User: The target is an anti-sigma factor antagonist: MHIRGDHAELVVGGRLDVRSAADARTVLHAAIDDGADDLVLNLTELDSWDATGLGVIMGAHRRAGRAGRRLVLRGVPPQMQRLLVATRLHRILAIEGGIAADSLPRV
The starting design is a 66-residue minibinder: IFEAFMRFFIELDDPDAVYTPETRRLMLEAFRKLNEYMAQGAEGSGEELREVVRAVRRFLAALAAQ

Predicted structure:
Amino acid sequence: MHIRGDHAELVVGGRLDVRSAADARTVLHAAIDDGADDLVLNLTELDSWDATGLGVIMGAHRRAGRAGRRLVLRGVPPQMQRLLVATRLHRILAIEGGIAADSLPRV
Amino acid sequence: IFEAFMRFFIELDDPDAVYTPETRRLMLEAFRKLNEYMAQGAEGSGEELREVVRAVRRFLAALAAQ
């Protein structure tokens, strides 16, 4: 798991799971506390994730809101996006570009 | 309901969480059902999703009661 970026955008790559959650949480919370505008969480480099990793993202969303900022998700993996739609969490999360067409039910 | 899932995910990442044996059992059950649902690419039936929601709600109720 690696995280790079600044107060405006963090790129998270590798594995976001129970083993990396504490480090990811620490970096995300520090970035949220250090800035004033939207923070983009870029997930295009994620290889894998689990429910604990989603917990880190949800915690960051909550912390950003408490700080008067907005966490914006960029490059959400297709399976994660489908889960967010199924749970309706996509309605409360700021997802850049909205939900990708391949994550919606097809007709 | 998305509130239940948001609380569930946040609890999974809470380093200070302390669970009774019953609450932990319910957490693991909800986690297992969610993983089964995700294994289907989050395209499972509405019944499967409702099963996950019920398991999450049981966990949250037990957590509130401990």
Where do they meet?

Model: The site is mostly helical. Binder helix 1 lies across target A51, L54, M58, T87, L89 and I92 and forms a salt bridge with R25. Helix 2 and the following loop meet target W49, Q79, R82, L83 and A86. All structures and binding effects here are computed, not measured.

User: Call the best design so far the template. Assess whether F9->L damages binding.

Model: It doesn't; predicted binding is stable. In helix 1, leucine keeps the phenylalanine's contacts with target A51, L54 and M58 but no longer reaches L89. A smaller hydrophobic side chain seems adequate, though with no gain the template keeps F9.

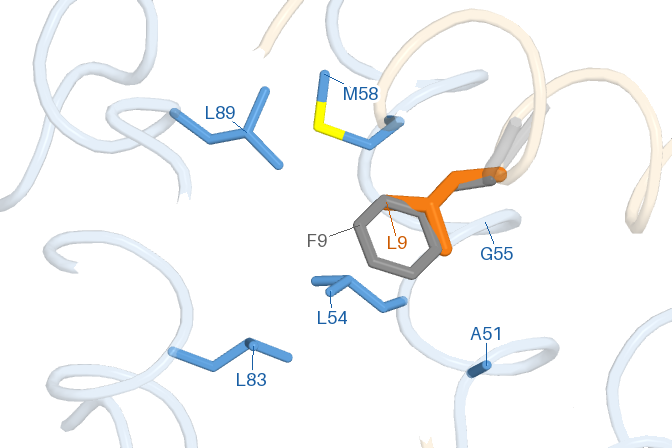
F9->L is shown with the old side chain in gray, the new in orange, and target residues including A51, L54, M58 and L89 in blue. The close-ups each come from a single predicted structure, whose polar contacts are dashed; the description keeps to bonds found in a majority of the models.

User: Is F2->T/P15->D an upgrade?

Model: No, more of a predicted sidegrade, so the template stays. Early in helix 1, threonine still meets target R88, L89 and I92 and adds a hydrogen bond to the T87 backbone. In the loop, aspartate forms a salt bridge with target R25, where proline only rested. The new polar contacts bring no net benefit.

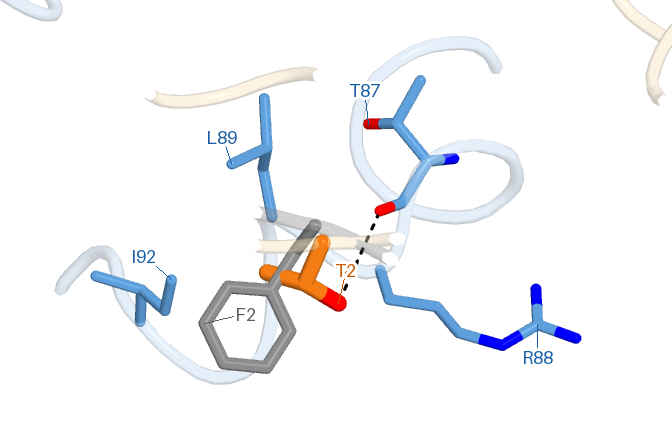
F2->T is shown beside target T87, R88, L89 and I92.

User: Any binding penalty from M6->E/I10->L?

Model: None is predicted, and no bonus either. In helix 1, position 6 switches from target I92 to M58, while leucine at 10 meets target M58 and R62 just as isoleucine does. Binder A42 loses touch with target R82. Neither mutation is kept.

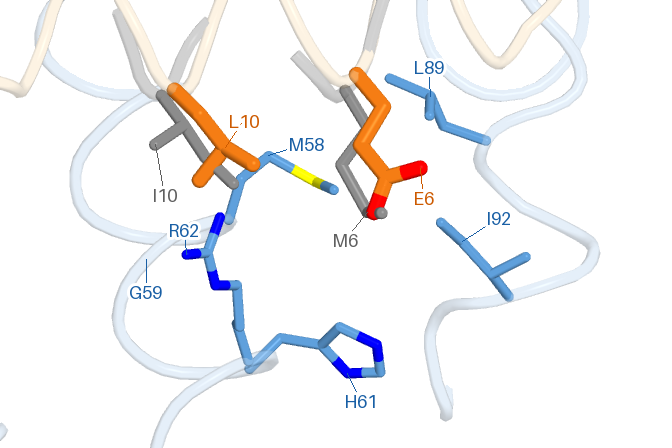
M6->E/I10->L is shown with target M58, R62, L89 and I92.

User: Could F5->S/F9->W cost the binder some of its grip?

Model: Yes, the predicted grip loosens, and the template stands. The variant cannot be placed reliably, so its contacts are unknown. Serine removes the ring lying against target T87, and tryptophan may be too bulky beside target L54 and M58; either could be responsible.

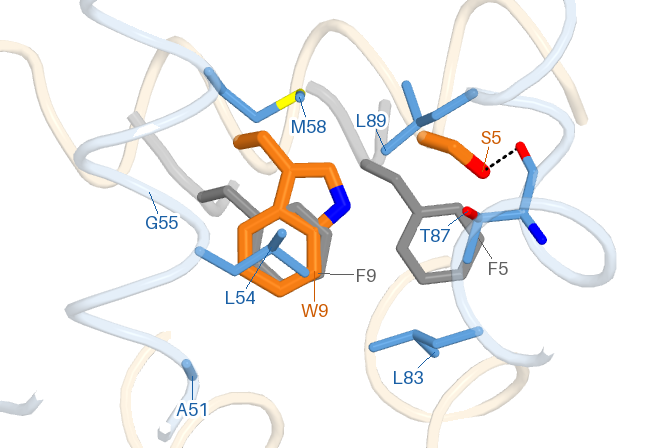
F5->S/F9->W is shown near target L54, M58, T87 and L89.

User: Is A39->K predicted to improve on the template?

Model: No, the two come out roughly equal, and alanine stays. This helix 2 position has no steady target contact, and lysine only grazes target Q79, probably too little to matter.

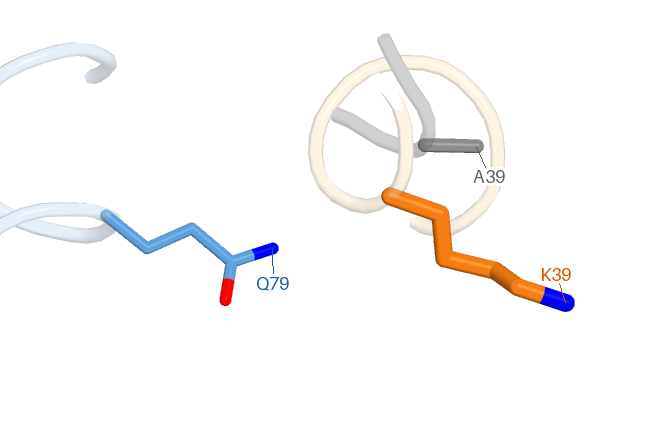
A39->K is shown with target Q79.

User: Assess whether F2->A harms binding.

Model: It doesn't; predicted binding improves, and this becomes the template. Alanine keeps the contacts with target R88, L89 and I92. Further along, binder M6 gains target L89, and binder D13 gains target T52. Removing the bulky ring may let helix 1 settle more snugly.

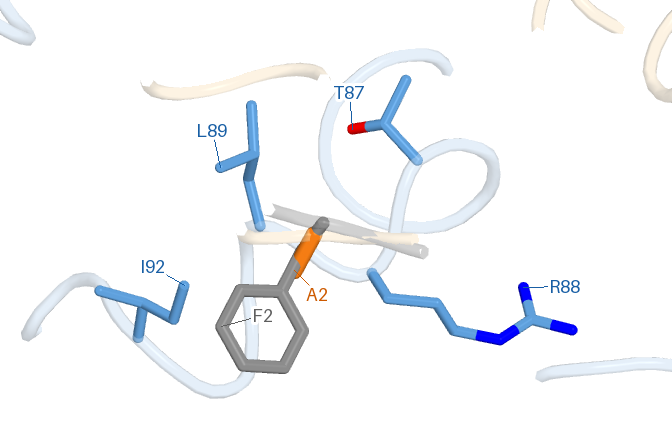
F2->A is shown among target T87, R88, L89 and I92.

User: Is A2->T an upgrade?

Model: No, a predicted downgrade, so A2 stays. Threonine hydrogen-bonds to the target T87 backbone but loses I92, and the two contacts just gained by binder M6 and D13 disappear. Its branched side chain may obstruct the close fit, consistent with the earlier threonine variant merely matching the phenylalanine design.

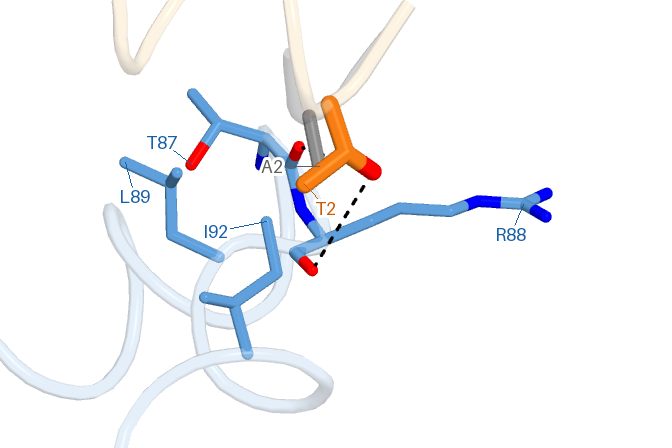
A2->T is shown against target T87, R88, L89 and I92.

User: Any binding penalty from F9->Y/L12->V?

Model: Yes, a predicted penalty, and the pair is dropped. Tyrosine keeps target L54 and M58 and adds G55, but loses A51 and L89. The shorter valine also gives up target A51. Contacts shift elsewhere, with binder L34 and N35 reaching target A51 while binder I10 leaves target M58. A hydroxyl may suit this nonpolar patch poorly, but its effect cannot be separated from the valine's.

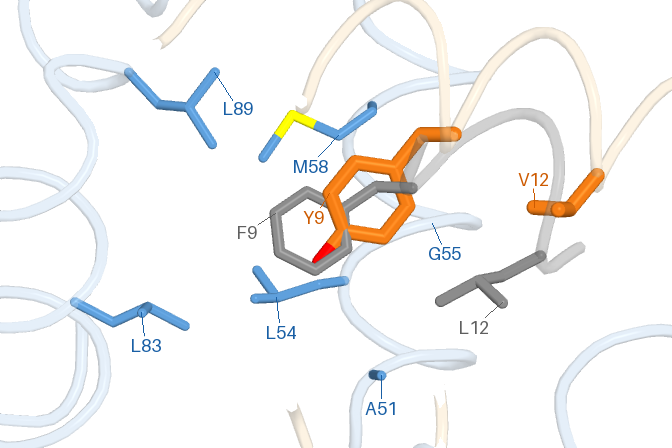
F9->Y/L12->V is shown with target A51, L54, G55, M58 and L89.

User: Could E3->N/A42->G loosen the binder's hold?

Model: No, the modelled hold stays as before, as does the template. Position 3 in helix 1 only brushes target I92 either way. In the loop, glycine gives up alanine's packing against target R82 and L83, leaving a faint touch on R82, so that methyl group appears dispensable.

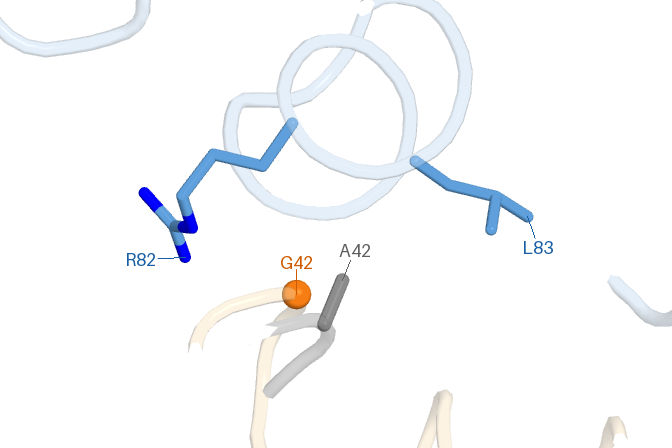
A42->G is shown beside target R82 and L83.

User: Does A2->T/L49->T improve on the template?

Model: No, it is a predicted step backward and is discarded. In the template, A2 meets target R88, L89 and I92, and L49 in helix 3 meets target A86. The variant has no trustworthy bound arrangement to compare. A2->T is already unfavorable alone, so the effect of L49->T remains unclear.

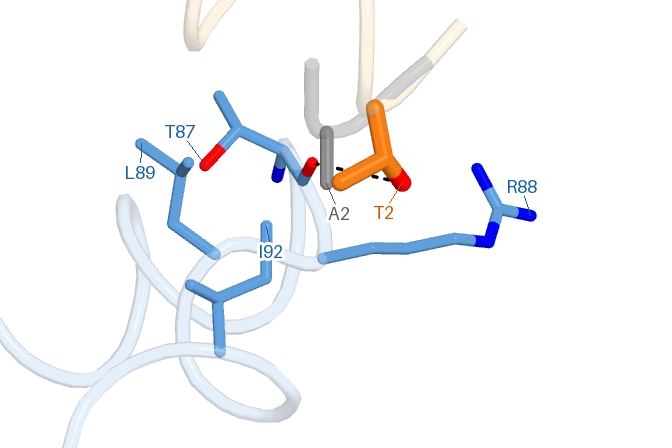
A2->T is shown near target T87, R88, L89 and I92.

User: Assess whether E43->Q/L49->V damages binding.

Model: It doesn't; computed binding holds steady, and the template is unchanged. Glutamine in the loop still lies against target R82 but loses glutamate's salt bridge. Valine scarcely reaches target A86, while binder Y37 picks up target L83. The salt bridge seems not to be essential.

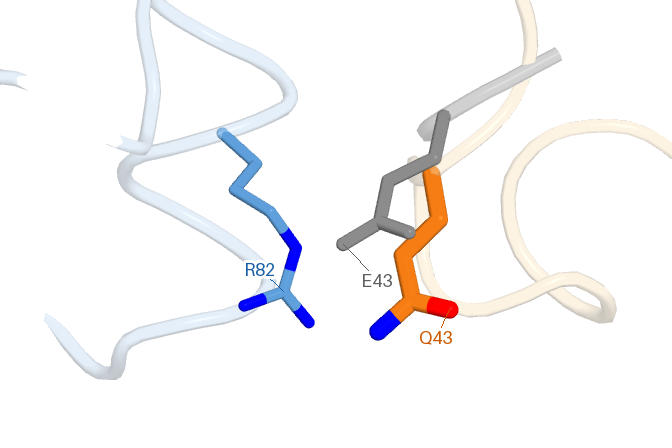
E43->Q is shown with target R82.

User: Is F9->N/L34->M an upgrade?

Model: No, a predicted downgrade, and neither is kept. No dependable model of the complex emerges. Binder F9 normally covers target A51, L54, M58 and L89, whereas L34 in helix 2 only skims target A51 and L83. A polar asparagine in that hydrophobic patch is the likelier cause, though this round does not isolate it.

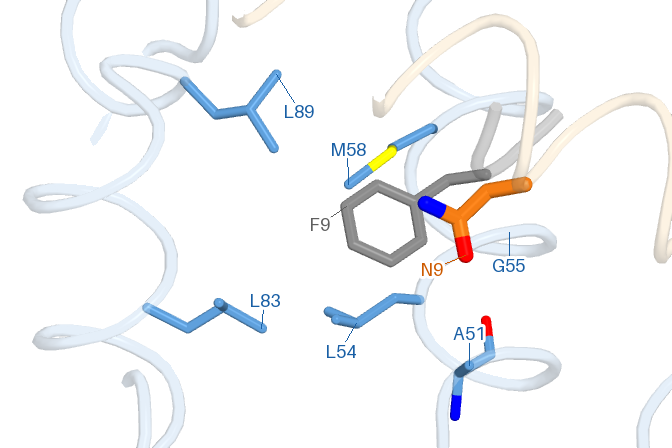
F9->N is shown among target A51, L54, M58 and L89.

User: Any penalty from F5->N/Y37->F?

Model: Yes, predicted binding pays a penalty, so the template stays. Asparagine remains on target T87 and hydrogen-bonds to its backbone, but loses L89. In helix 2, position 37 moves from target A86 to Q79, which its backbone also bonds to. Binder A2 loses target L89 too. The new hydrogen bonds may not repay the lost nonpolar packing, although either mutation could be at fault.

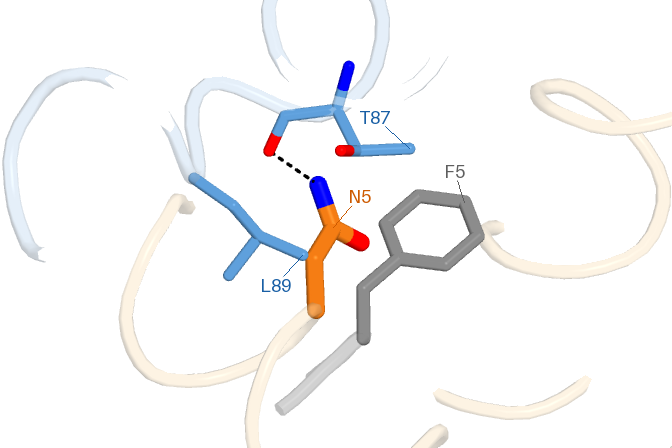
F5->N is shown beside target T87 and L89.

User: Could M38->I/L49->F cost the binder some grip?

Model: No, the predicted grip tightens greatly, making this the template. In helix 2, isoleucine keeps methionine's contacts with target W49, L83 and Q79 and adds D50 and A51. In helix 3, phenylalanine extends from target A86 to T87. Binder A2 also gains a backbone hydrogen bond to target T87, though some contacts go, including binder Y37 on target A86. Fuller hydrophobic packing plausibly explains the gain, with credit belonging to the pair.

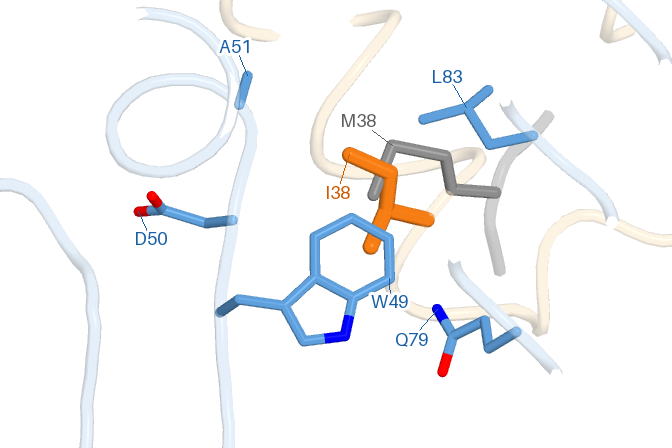
M38->I is shown with target W49, D50, A51, Q79 and L83.

User: Is R7->M/D13->N expected to be an improvement?

Model: No, it is modelled as a step backward and set aside. Position 7 in helix 1 has no steady target contact either way. Asparagine at 13 hydrogen-bonds to target R25 and the G55 backbone, but loses aspartate's salt bridge and its packing on target R25 and V56. Binder M6 and I10 also lose contacts. The missing negative charge is the likely, though unisolated, cause.

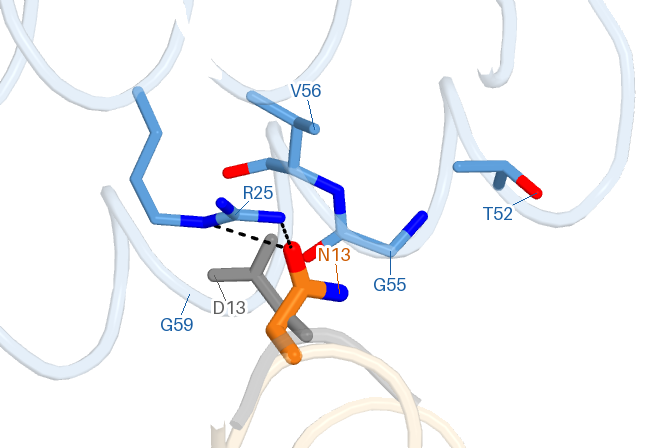
D13->N is shown near target R25, G55 and V56.

User: Assess whether I10->L/E43->R harms binding.

Model: It doesn't; predicted binding improves, and both enter the template. Leucine keeps target M58 and R62. Arginine lies against target R82, which glutamate only grazes in the previous template, but this brings two positive charges together. Binder D13 also loses target V56. These contacts do not readily explain the gain, and I10->L brought none when paired with M6->E.

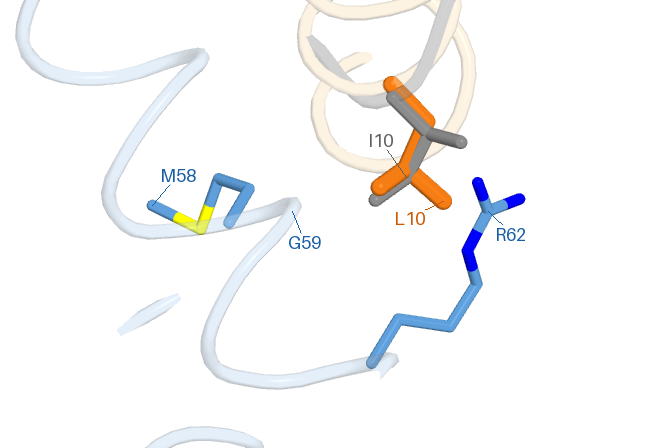
I10->L is shown beside target M58, G59 and R62.

User: Is I1->L/F31->R an upgrade?

Model: Yes, a predicted upgrade, and both are carried forward. At the binder's N-terminus, leucine keeps target R88 and adds T87. In helix 2, arginine trades phenylalanine's packing on target A51 for light touches on V18, A51 and T52. Binder D13 regains target V56 and a backbone hydrogen bond to target R25. Helix 1 may sit better, but neither mutation is tested alone.

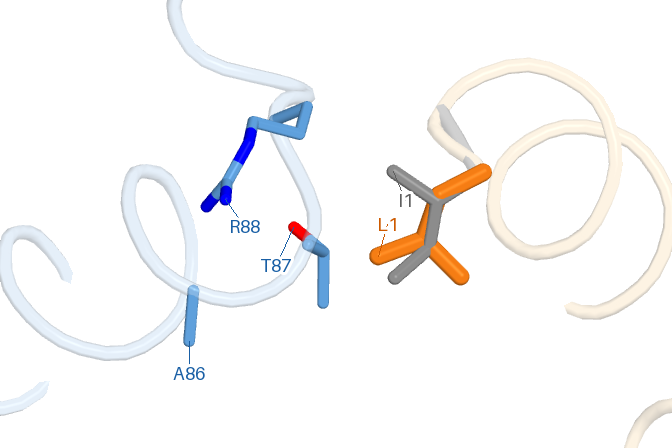
I1->L is shown with target A86, T87 and R88.

User: Any binding penalty from A39->R?

Model: None in the prediction, and no bonus, so alanine stays. Like lysine earlier, arginine just brushes target Q79 where alanine makes no steady contact, suggesting that this position is peripheral.

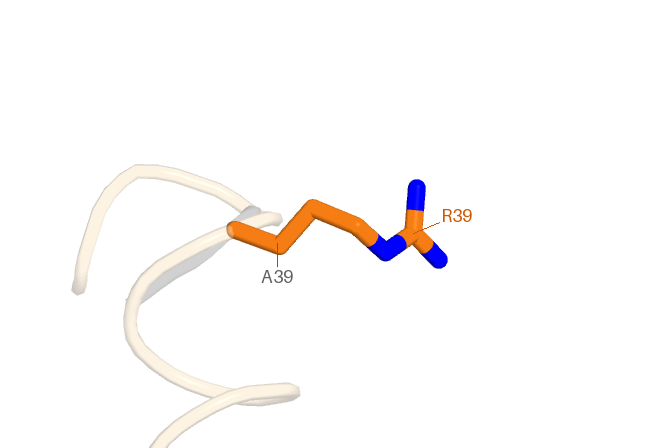
A39->R is shown with no target residue close enough to draw.

User: Could M6->R/V56->I weaken the grip?

Model: No, the predicted grip is much the same, and the template stands. Arginine keeps methionine's contact with target M58, perhaps through its nonpolar stem, but loses L89. Binder A2 loses target L89, I92 and the hydrogen bond to T87, and the contacts do not explain why this costs so little. Binder position 56, in helix 3, has no steady target contact either way.

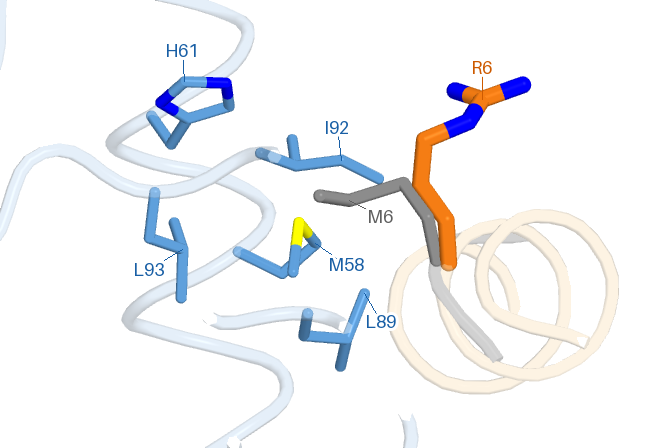
M6->R is shown among target M58, H61, L89 and I92.

User: Which design is best overall?

Model: The template carrying I1->L/F2->A/I10->L/F31->R/M38->I/E43->R/L49->F is predicted to bind far better than the start, with a confidently modelled interface: LAEAFMRFFLELDDPDAVYTPETRRLMLEARRKLNEYIAQGARGSGEEFREVVRAVRRFLAALAAQ

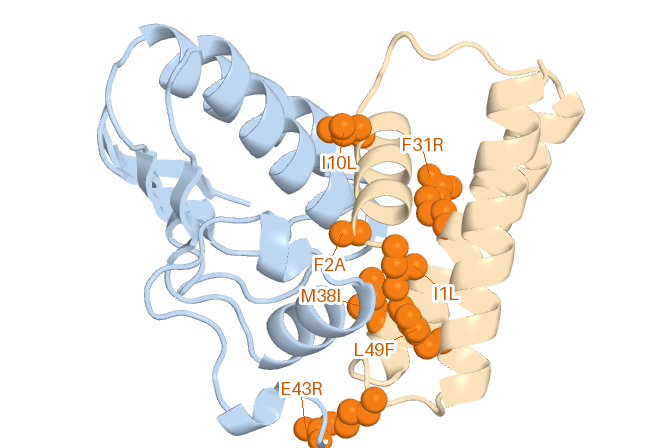
The whole final complex is shown with the target in pale blue, the binder in pale orange, and side chains that differ from the start as orange spheres.

User: What does this target want from a binder?

Model: The predictions favor a broad hydrophobic face with closely fitted side chains. On helix 1, they favor a small alanine at 2 beside target R88, L89 and I92, and phenylalanine at 5 over target T87 and L89. Position 9 suits phenylalanine against target A51, L54 and M58, with leucine tolerated. Aspartate at 13 appears worth keeping for its salt bridge with target R25.

On the other helices, the largest predicted gain comes from isoleucine at 38, against target W49, D50, A51 and L83, together with phenylalanine at 49, against target A86 and T87. Binder L1 with R31, and L10 with R43, are likewise supported only as pairs. Binder positions 3, 6, 15, 39, 42 and 56 tolerate the substitutions tried.

The predictions argue against bulk or branching at binder position 2. Less certainly, because the mutations come in pairs, they disfavor small polar residues at 5, asparagine, tyrosine or tryptophan at 9, and losing the charge at 13. An added hydrogen bond or salt bridge is no guarantee of better predicted binding, especially when it displaces close packing.